Nanobody substitutions against butyrophilin-like protein 2

The target is the Ig-like V-type domain of human butyrophilin-like protein 2. The site spans several strands and their adjoining loops, and mixes hydrophobic with charged side chains.

Target sequence: AGLGSAPSIHMEGPGESGVQLVCTARGWFPEPQVYWEDIRGEKLLAVSEHRIQDKDGLFYAEATLVVRNASAESVSCLVHNPVLTEEKGSVIS

Starting nanobody (VHH): QLQLVESGGGLVQPGGSLRLSCEASGFTFSVATLAWYRQAPGKQRELVAFITRGGSTNYADSVKGRFTISRDNAKNTVYLQMNSLRPEDTAIYYCAKIIPGGGEGNALYWGKGTPVTVSS

Folding the sequences together gives this model.
């Protein structure tokens, strides 16, 4: 079991529903959990999640959050190793 | 209401010990990464130690072997045991909730701090 990269957050331009925030991480093992949280630690519902195993057996993980309110508080993306019970995260304001 | 309340600071002689406590409310403590930072007058706030949800710890080089971070999830409390204190440890010590990421992490919010003075 291993901890891969800290997640990266990419912003994709506004659509009808708002701005998409795409959280990605790679190099994780076994299959990680990826999720978004508000500042209080409450989970936010992602519009999509993907996990793909590469040829070396390590996992890529992705979760997309749509944000409608430009004045919203910071949000965090976390990637969690369920075996080691350890995680890495990133914050976007 | 999110709160981090530090206690246990004070005046202590070089070579002495103090135990800082930080009681948390308003978030799920057991899954959070908690940290201690310190800020001496005229200096930038610096990371002292953090402890993850899984219990892994990290320490600044200047405090390794002297300070121990621990947590008690039943009491929503994180501790910093400070031994072999030196005058350069004098600072305001802050408890923080952080998001761990590749290094020192990102602090989401802070307590008010508890002052520690180490002098003769």
């Amino acid at each position: 079991a291993g901890l891969g990269s800290a997640p990266s957050i990419h912003m994709e331009g506004p659509g009808e529903s708002g701005v998409q925030l795409v959280c990605t991480a790679r190099g994780w093992f076994p299959e990680p959990q990826v999720y978004w949280e508000d500042i209080r630690g409450e989970k936010l519902l992602a519009v999509s999640e993907h996990r793909i195993q590469d040829k070396d057996g390590l996992f890529y993980a992705e979760a997309t959050l749509v944000v409608r309110n430009a004045s919203a508080e910071s949000v965090s993306c976390l990637v969690h190793n369920p075996v080691l019970t350890e995680e890495k995260g990133s914050v976007i304001s | 209401q999110l709160q981090l309340v530090e206690s246990g600071g004070g005046l202590v002689q070089p070579g002495g010990s103090l135990r800082l406590s930080c009681e948390a409310s308003g978030f799920t403590f057991s899954v959070a990464t908690l940290a201690w930072y310190r800020q001496a007058p005229g200096k930038q706030r610096e990371l002292v130690a953090f402890i993850t949800r899984g219990g892994s710890t990290n320490y600044a080089d200047s405090v390794k072997g002297r300070f121990t971070i621990s947590r008690d999830n039943a009491k929503n409390t994180v501790y910093l045991q400070m031994n072999s204190l030196r005058p350069e440890d004098t600072a305001i010590y802050y408890c923080a909730k952080i998001i761990p990421g590749g290094g020192e992490g990102n602090a989401l919010y802070w307590g008010k701090g508890t002052p520690v003075t180490v002098s003769s």

Residues are numbered sequentially along each chain, without an antibody numbering scheme. All structures and changes in binding are computed, and none has been checked by experiment. Each variant makes one substitution in the incumbent, the best design so far, and is compared with it.

The first variant has aspartate in place of Thr52, a CDR2 residue that hydrogen-bonds to target Glu86. The substitution is predicted to be strongly deleterious. No reliable pose emerges, plausibly because the new carboxylate is repelled by target Glu86 and Glu87. Thr52 stays.

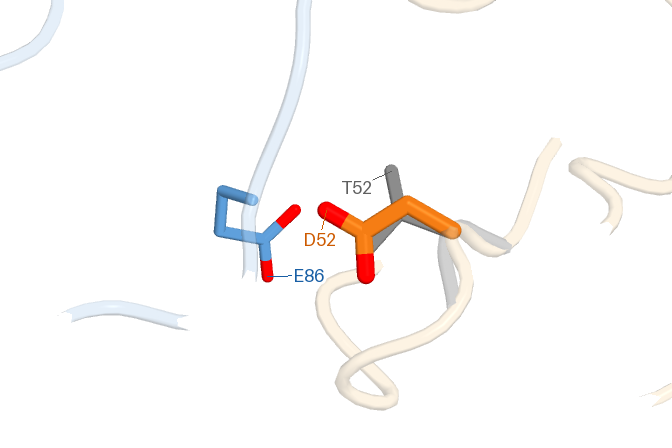
Aspartate (orange) in place of Thr52 (gray) beside target Glu86 (blue), with the variant laid onto the earlier pose. Throughout, dashed lines are the polar contacts of just the one model drawn; the text follows the consensus of the predictions, so the two can differ.

In CDR3, histidine goes in place of Gly101, which only grazes target Ala6 and Gly89. The modelled interface improves, and this variant becomes the incumbent. His101 rests against Ala6 and hydrogen-bonds to the target's Gly89 backbone and Ser90. The ring probably fills space that glycine leaves empty while offering polar atoms to the strand.

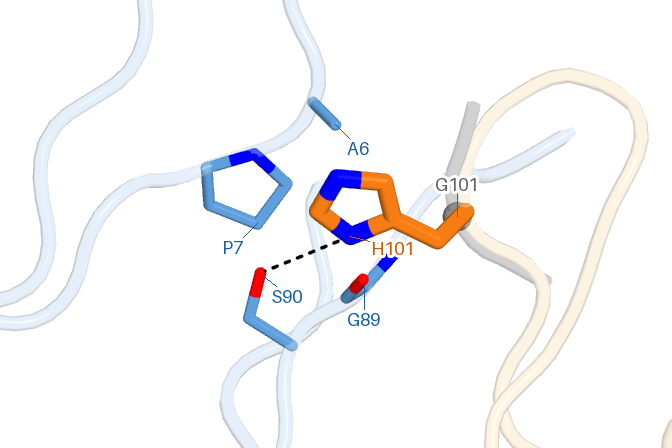
Histidine in place of Gly101, with target Ala6, Pro7, Gly89 and Ser90.

Arginine in place of Lys97 alters a CDR3 residue that hydrogen-bonds to the backbone of target Ile39. The change is predicted to be neutral, and lysine is retained. Arginine keeps that bond and adds a salt bridge to target Glu37, while binder Tyr109 also bonds to the Ile39 backbone. The cost of stripping water from these groups may cancel the gain.

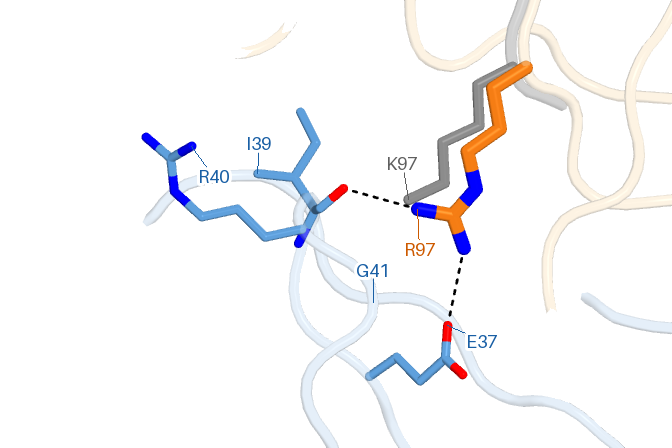
Arginine in place of Lys97, with target Glu37, Ile39, Arg40 and Gly41.

Pro100 in CDR3 lies against target Glu87 and shares a backbone hydrogen bond with target Gly89. Methionine in its place is predicted to impair binding severely. The model cannot place this variant with confidence, suggesting that proline's ring holds the loop in shape for backbone pairing.

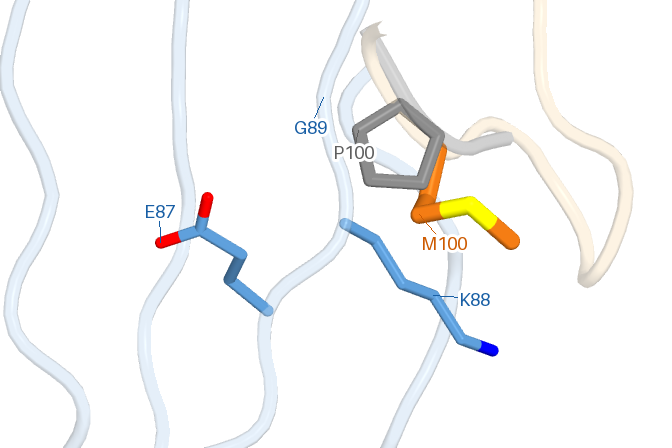
Methionine in place of Pro100, with target Glu87, Lys88 and Gly89.

Next comes threonine in place of Arg53, a CDR2 residue that packs against target His80 and Glu87 and forms a salt bridge with the latter. The modelled interface deteriorates, and the pose becomes uncertain. Short and uncharged, threonine probably supplies neither the reach nor the attraction of arginine.

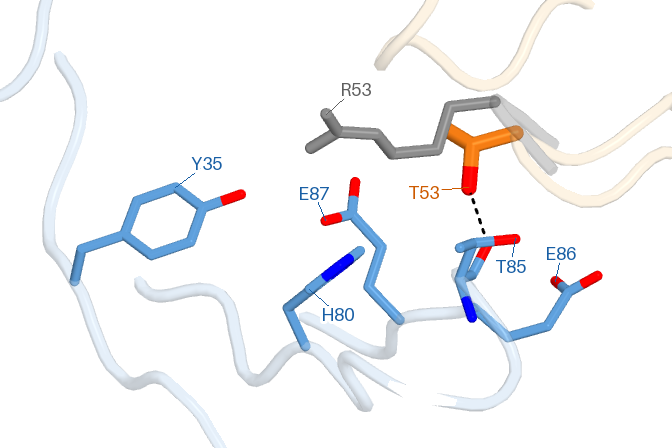
Threonine in place of Arg53, with target Tyr35, His80, Glu86 and Glu87.

Tryptophan is tried in place of Lys97, the binder's link to the target Ile39 backbone. The prediction is strongly deleterious, with no dependable pose. Since arginine is tolerated, the position seems to suit a flexible, positive side chain better than a bulky ring system.

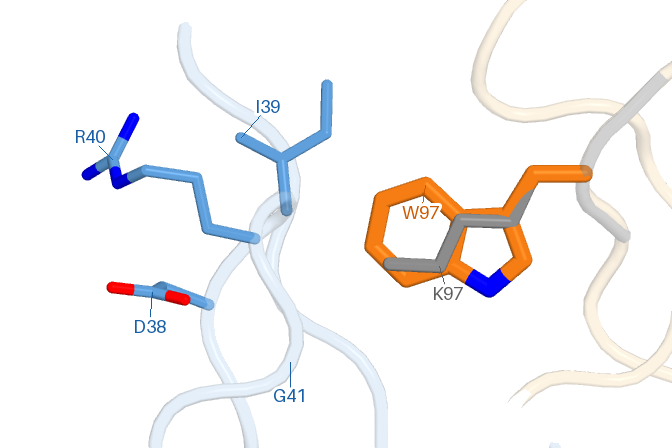
Tryptophan in place of Lys97, laid onto the earlier pose, with target Asp38 through Gly41.

Lysine in place of Pro100 revisits the contact with target Glu87 and the Gly89 backbone. The modelled interface deteriorates sharply, leaving no trustworthy pose. A positive charge near a glutamate apparently cannot make up for proline's compact, constrained shape.

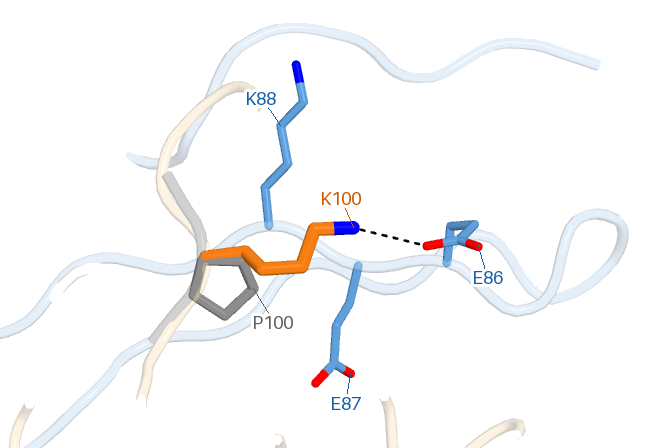
Lysine in place of Pro100, with target Glu86, Glu87 and Lys88.

Further along CDR3, isoleucine goes in place of Leu108, which touches target Ile39 and Val91 in the incumbent. This is predicted to be beneficial and is carried forward with His101. Ile108 packs only against Val91 in this model, so the contacts do not explain the gain. Branching closer to the backbone may steady the loop.

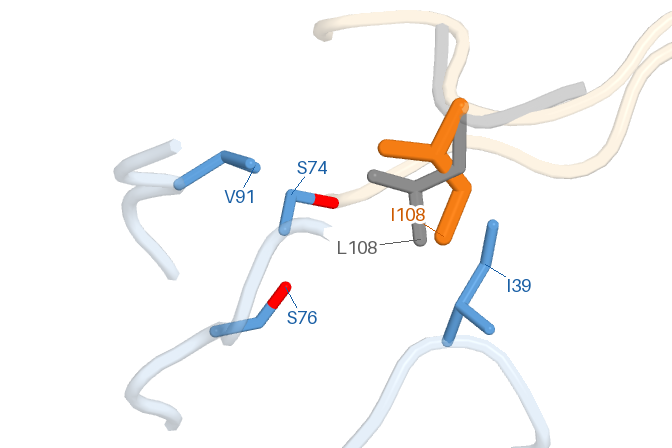
Isoleucine in place of Leu108, with target Ile39, Ser74, Ser76 and Val91.

Tyrosine in place of Thr52 returns to the CDR2 hydrogen bond with target Glu86. It is predicted to improve binding and joins the incumbent. The ring lies against both Glu86 and Glu87, and this broader coverage is a likely source of the benefit. Elsewhere, binder Thr33 gains a hydrogen bond to Glu87 and binder Ser56 packs against Glu86, although His101 loses its bond to target Ser90.

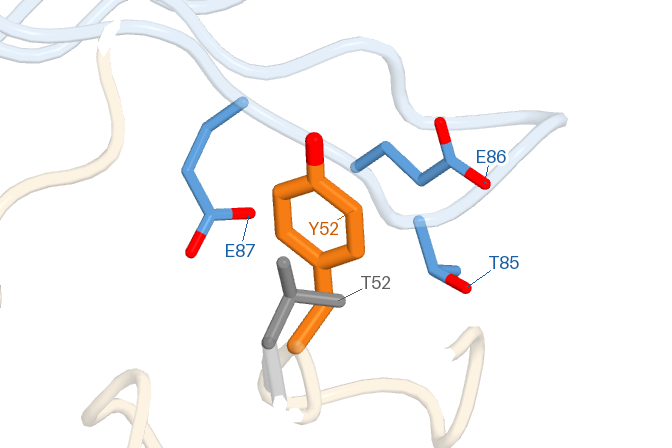
Tyrosine in place of Thr52, with target Thr85, Glu86 and Glu87.

Asn106 in CDR3 makes only glancing contact with target Val91. With glycine in its place, the modelled interface deteriorates. Gly106 has no lasting contact, and packing is lost between binder Pro100 and target Glu87 and between binder Ile108 and Val91, though His101 regains its bond to target Ser90. Extra flexibility may loosen the loop.

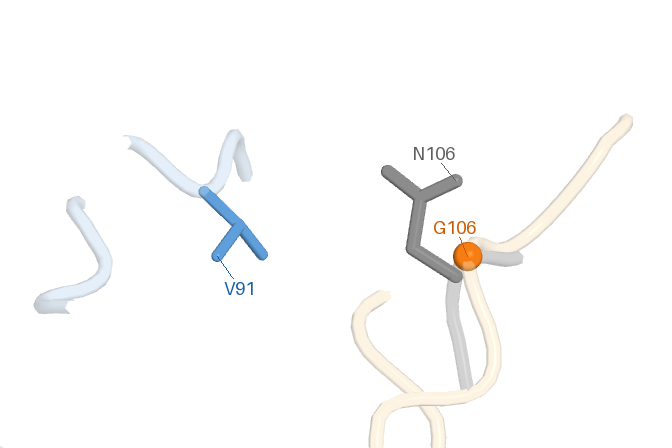
Glycine in place of Asn106, with target Val91.

Phenylalanine in place of Gly102 changes a CDR3 position that just brushes target Lys88. The substitution is predicted to be highly deleterious. The ring reaches target Ala6, but binder Pro100 no longer rests on target Glu87. Accommodating the bulk probably distorts the loop at a cost greater than the new contact repays.

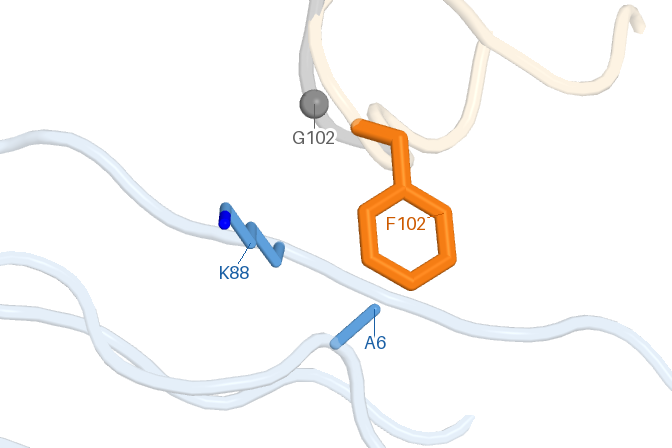
Phenylalanine in place of Gly102, with target Ala6 and Lys88.

Asparagine goes in place of Tyr52, whose ring covers target Glu86 and Glu87. This is predicted to impair binding greatly. Asn52 hydrogen-bonds to Glu86, but the packing disappears, as do hydrogen bonds from binder Thr28, Thr33 and Arg53 to target Arg40, Glu87 and Tyr35, respectively. Tyrosine may therefore help seat the whole nanobody.

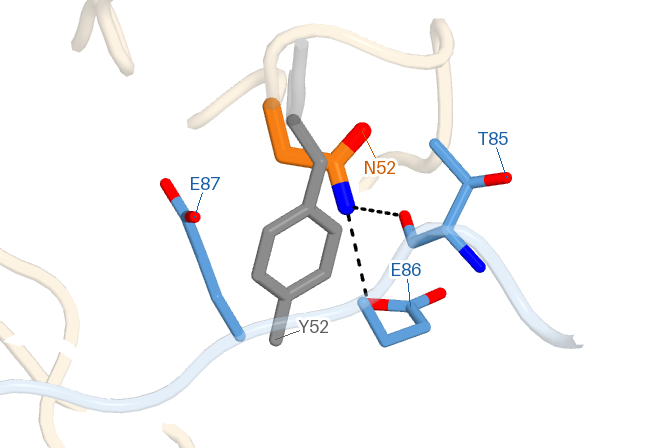
Asparagine in place of Tyr52, with target Thr85, Glu86 and Glu87.

In CDR1, tyrosine in place of Phe27 adds a hydroxyl to a ring that leans on target Arg40. The modelled interface deteriorates markedly. Tyr27 only skims target Arg40 and Gly41, and binder Thr28, Lys97 and His101 lose hydrogen bonds to the target backbone, although Lys97 gains a salt bridge to target Glu37. The hydroxyl may fit poorly and shift the pose.

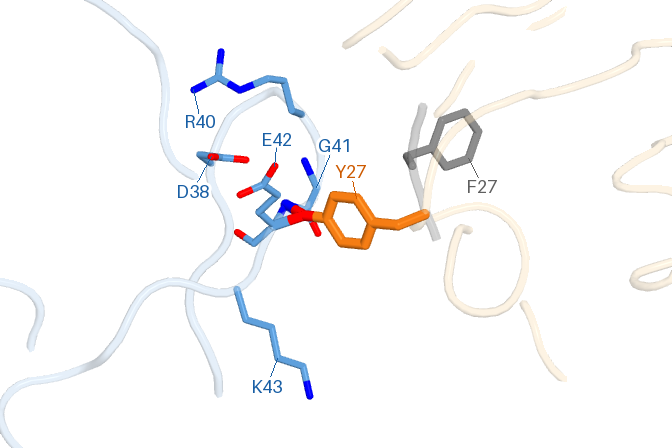
Tyrosine in place of Phe27, with the old binder laid onto the new pose near target Arg40, Gly41 and Glu42.

The neighbouring Gly26 has marginal contact with target Arg40. Glutamine in its place is predicted to be deleterious. Its contact with Arg40 is just as marginal, and binder Arg53 gains a hydrogen bond to target His80, so the contacts leave the loss unexplained. The loop may need a backbone conformation that glycine adopts more easily.

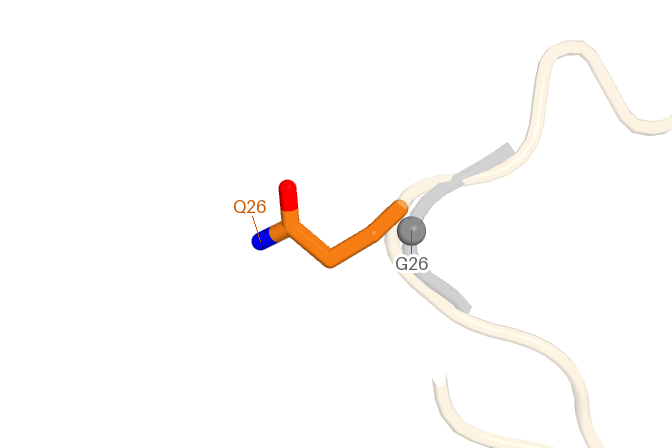
Glutamine in place of Gly26, with no target residue close enough to draw.

Glutamate goes in place of Tyr109, a CDR3 residue lying against target Ile39. The modelled interface improves, and the variant becomes the incumbent. Glu109 makes no persistent target contact, and binder Arg53 loses its packing against target His80, so direct contacts do not account for the benefit. Longer-range attraction to target Arg40 is one untested possibility.

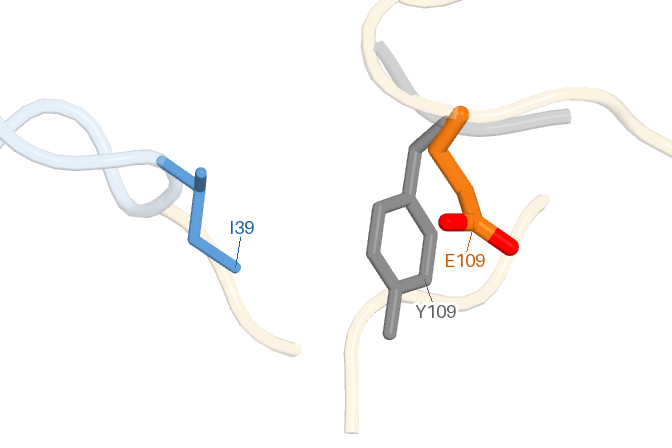
Glutamate in place of Tyr109, with target Ile39.

Isoleucine in place of Phe27 exchanges the ring beside target Arg40 for a branched aliphatic group. It is predicted to impair binding substantially. Ile27 still touches Arg40, but binder Thr28 loses its hydrogen bond to target Glu42. Taken with the tyrosine result, this suggests that a flat, wholly nonpolar ring positions CDR1 best.

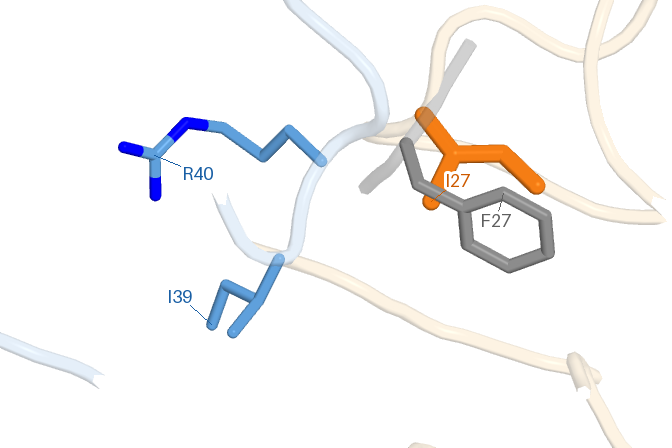
Isoleucine in place of Phe27, with target Ile39 and Arg40.

Tryptophan in place of Pro100 puts an aromatic side chain at the contact with target Glu87 and Gly89. The change is predicted to be strongly deleterious, and no convincing pose is found. As with methionine and lysine, the likely cause is added bulk or the loss of proline's backbone constraint.

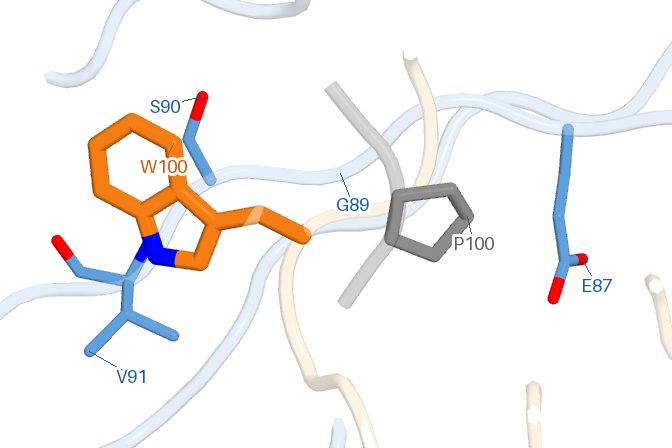
Tryptophan in place of Pro100, with target Glu87, Gly89, Ser90 and Val91.

The best design carries tyrosine in place of Thr52, histidine in place of Gly101, isoleucine in place of Leu108 and glutamate in place of Tyr109. Its interface is modelled with confidence, and together the substitutions are predicted to improve binding greatly over the start.

Best design: QLQLVESGGGLVQPGGSLRLSCEASGFTFSVATLAWYRQAPGKQRELVAFIYRGGSTNYADSVKGRFTISRDNAKNTVYLQMNSLRPEDTAIYYCAKIIPHGGEGNAIEWGKGTPVTVSS

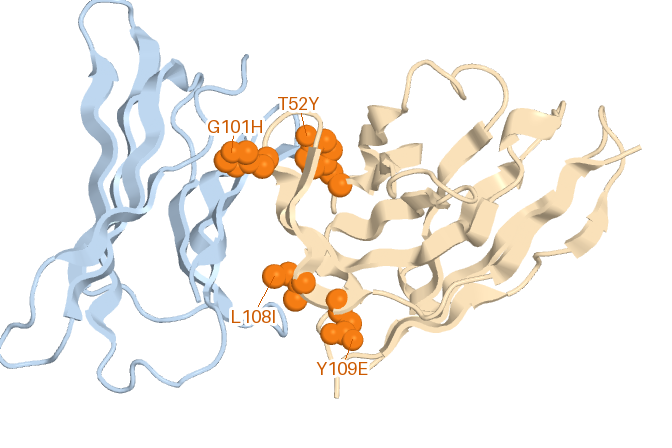
The whole complex, with the target pale blue, the binder pale orange and the substituted side chains as orange spheres.

The predictions favor a binder that lays CDR3 along the target strand from Glu87 to Val91. Proline at 100 and histidine at 101 hydrogen-bond to the target Gly89 backbone. Binder Ile99, never varied, covers the patch around target Leu78 and Val91, while isoleucine at 108 meets target Ile39 and Val91 in the best design. Facing target Glu86 and Glu87, the models prefer tyrosine at binder position 52 and arginine at 53. At the target's Ile39 to Glu42 loop, they favor phenylalanine at 27, intact hydrogen bonds from binder Thr28, and lysine or arginine at 97. Glutamate is preferred to tyrosine at 109, for unclear reasons.

The same predictions argue against replacing binder Pro100 or Phe27, shortening Arg53, using aspartate or asparagine at 52, and putting large aromatics at 97 or 102. They also favor keeping Gly26 and Asn106, which scarcely meet the target but may shape the loops that do.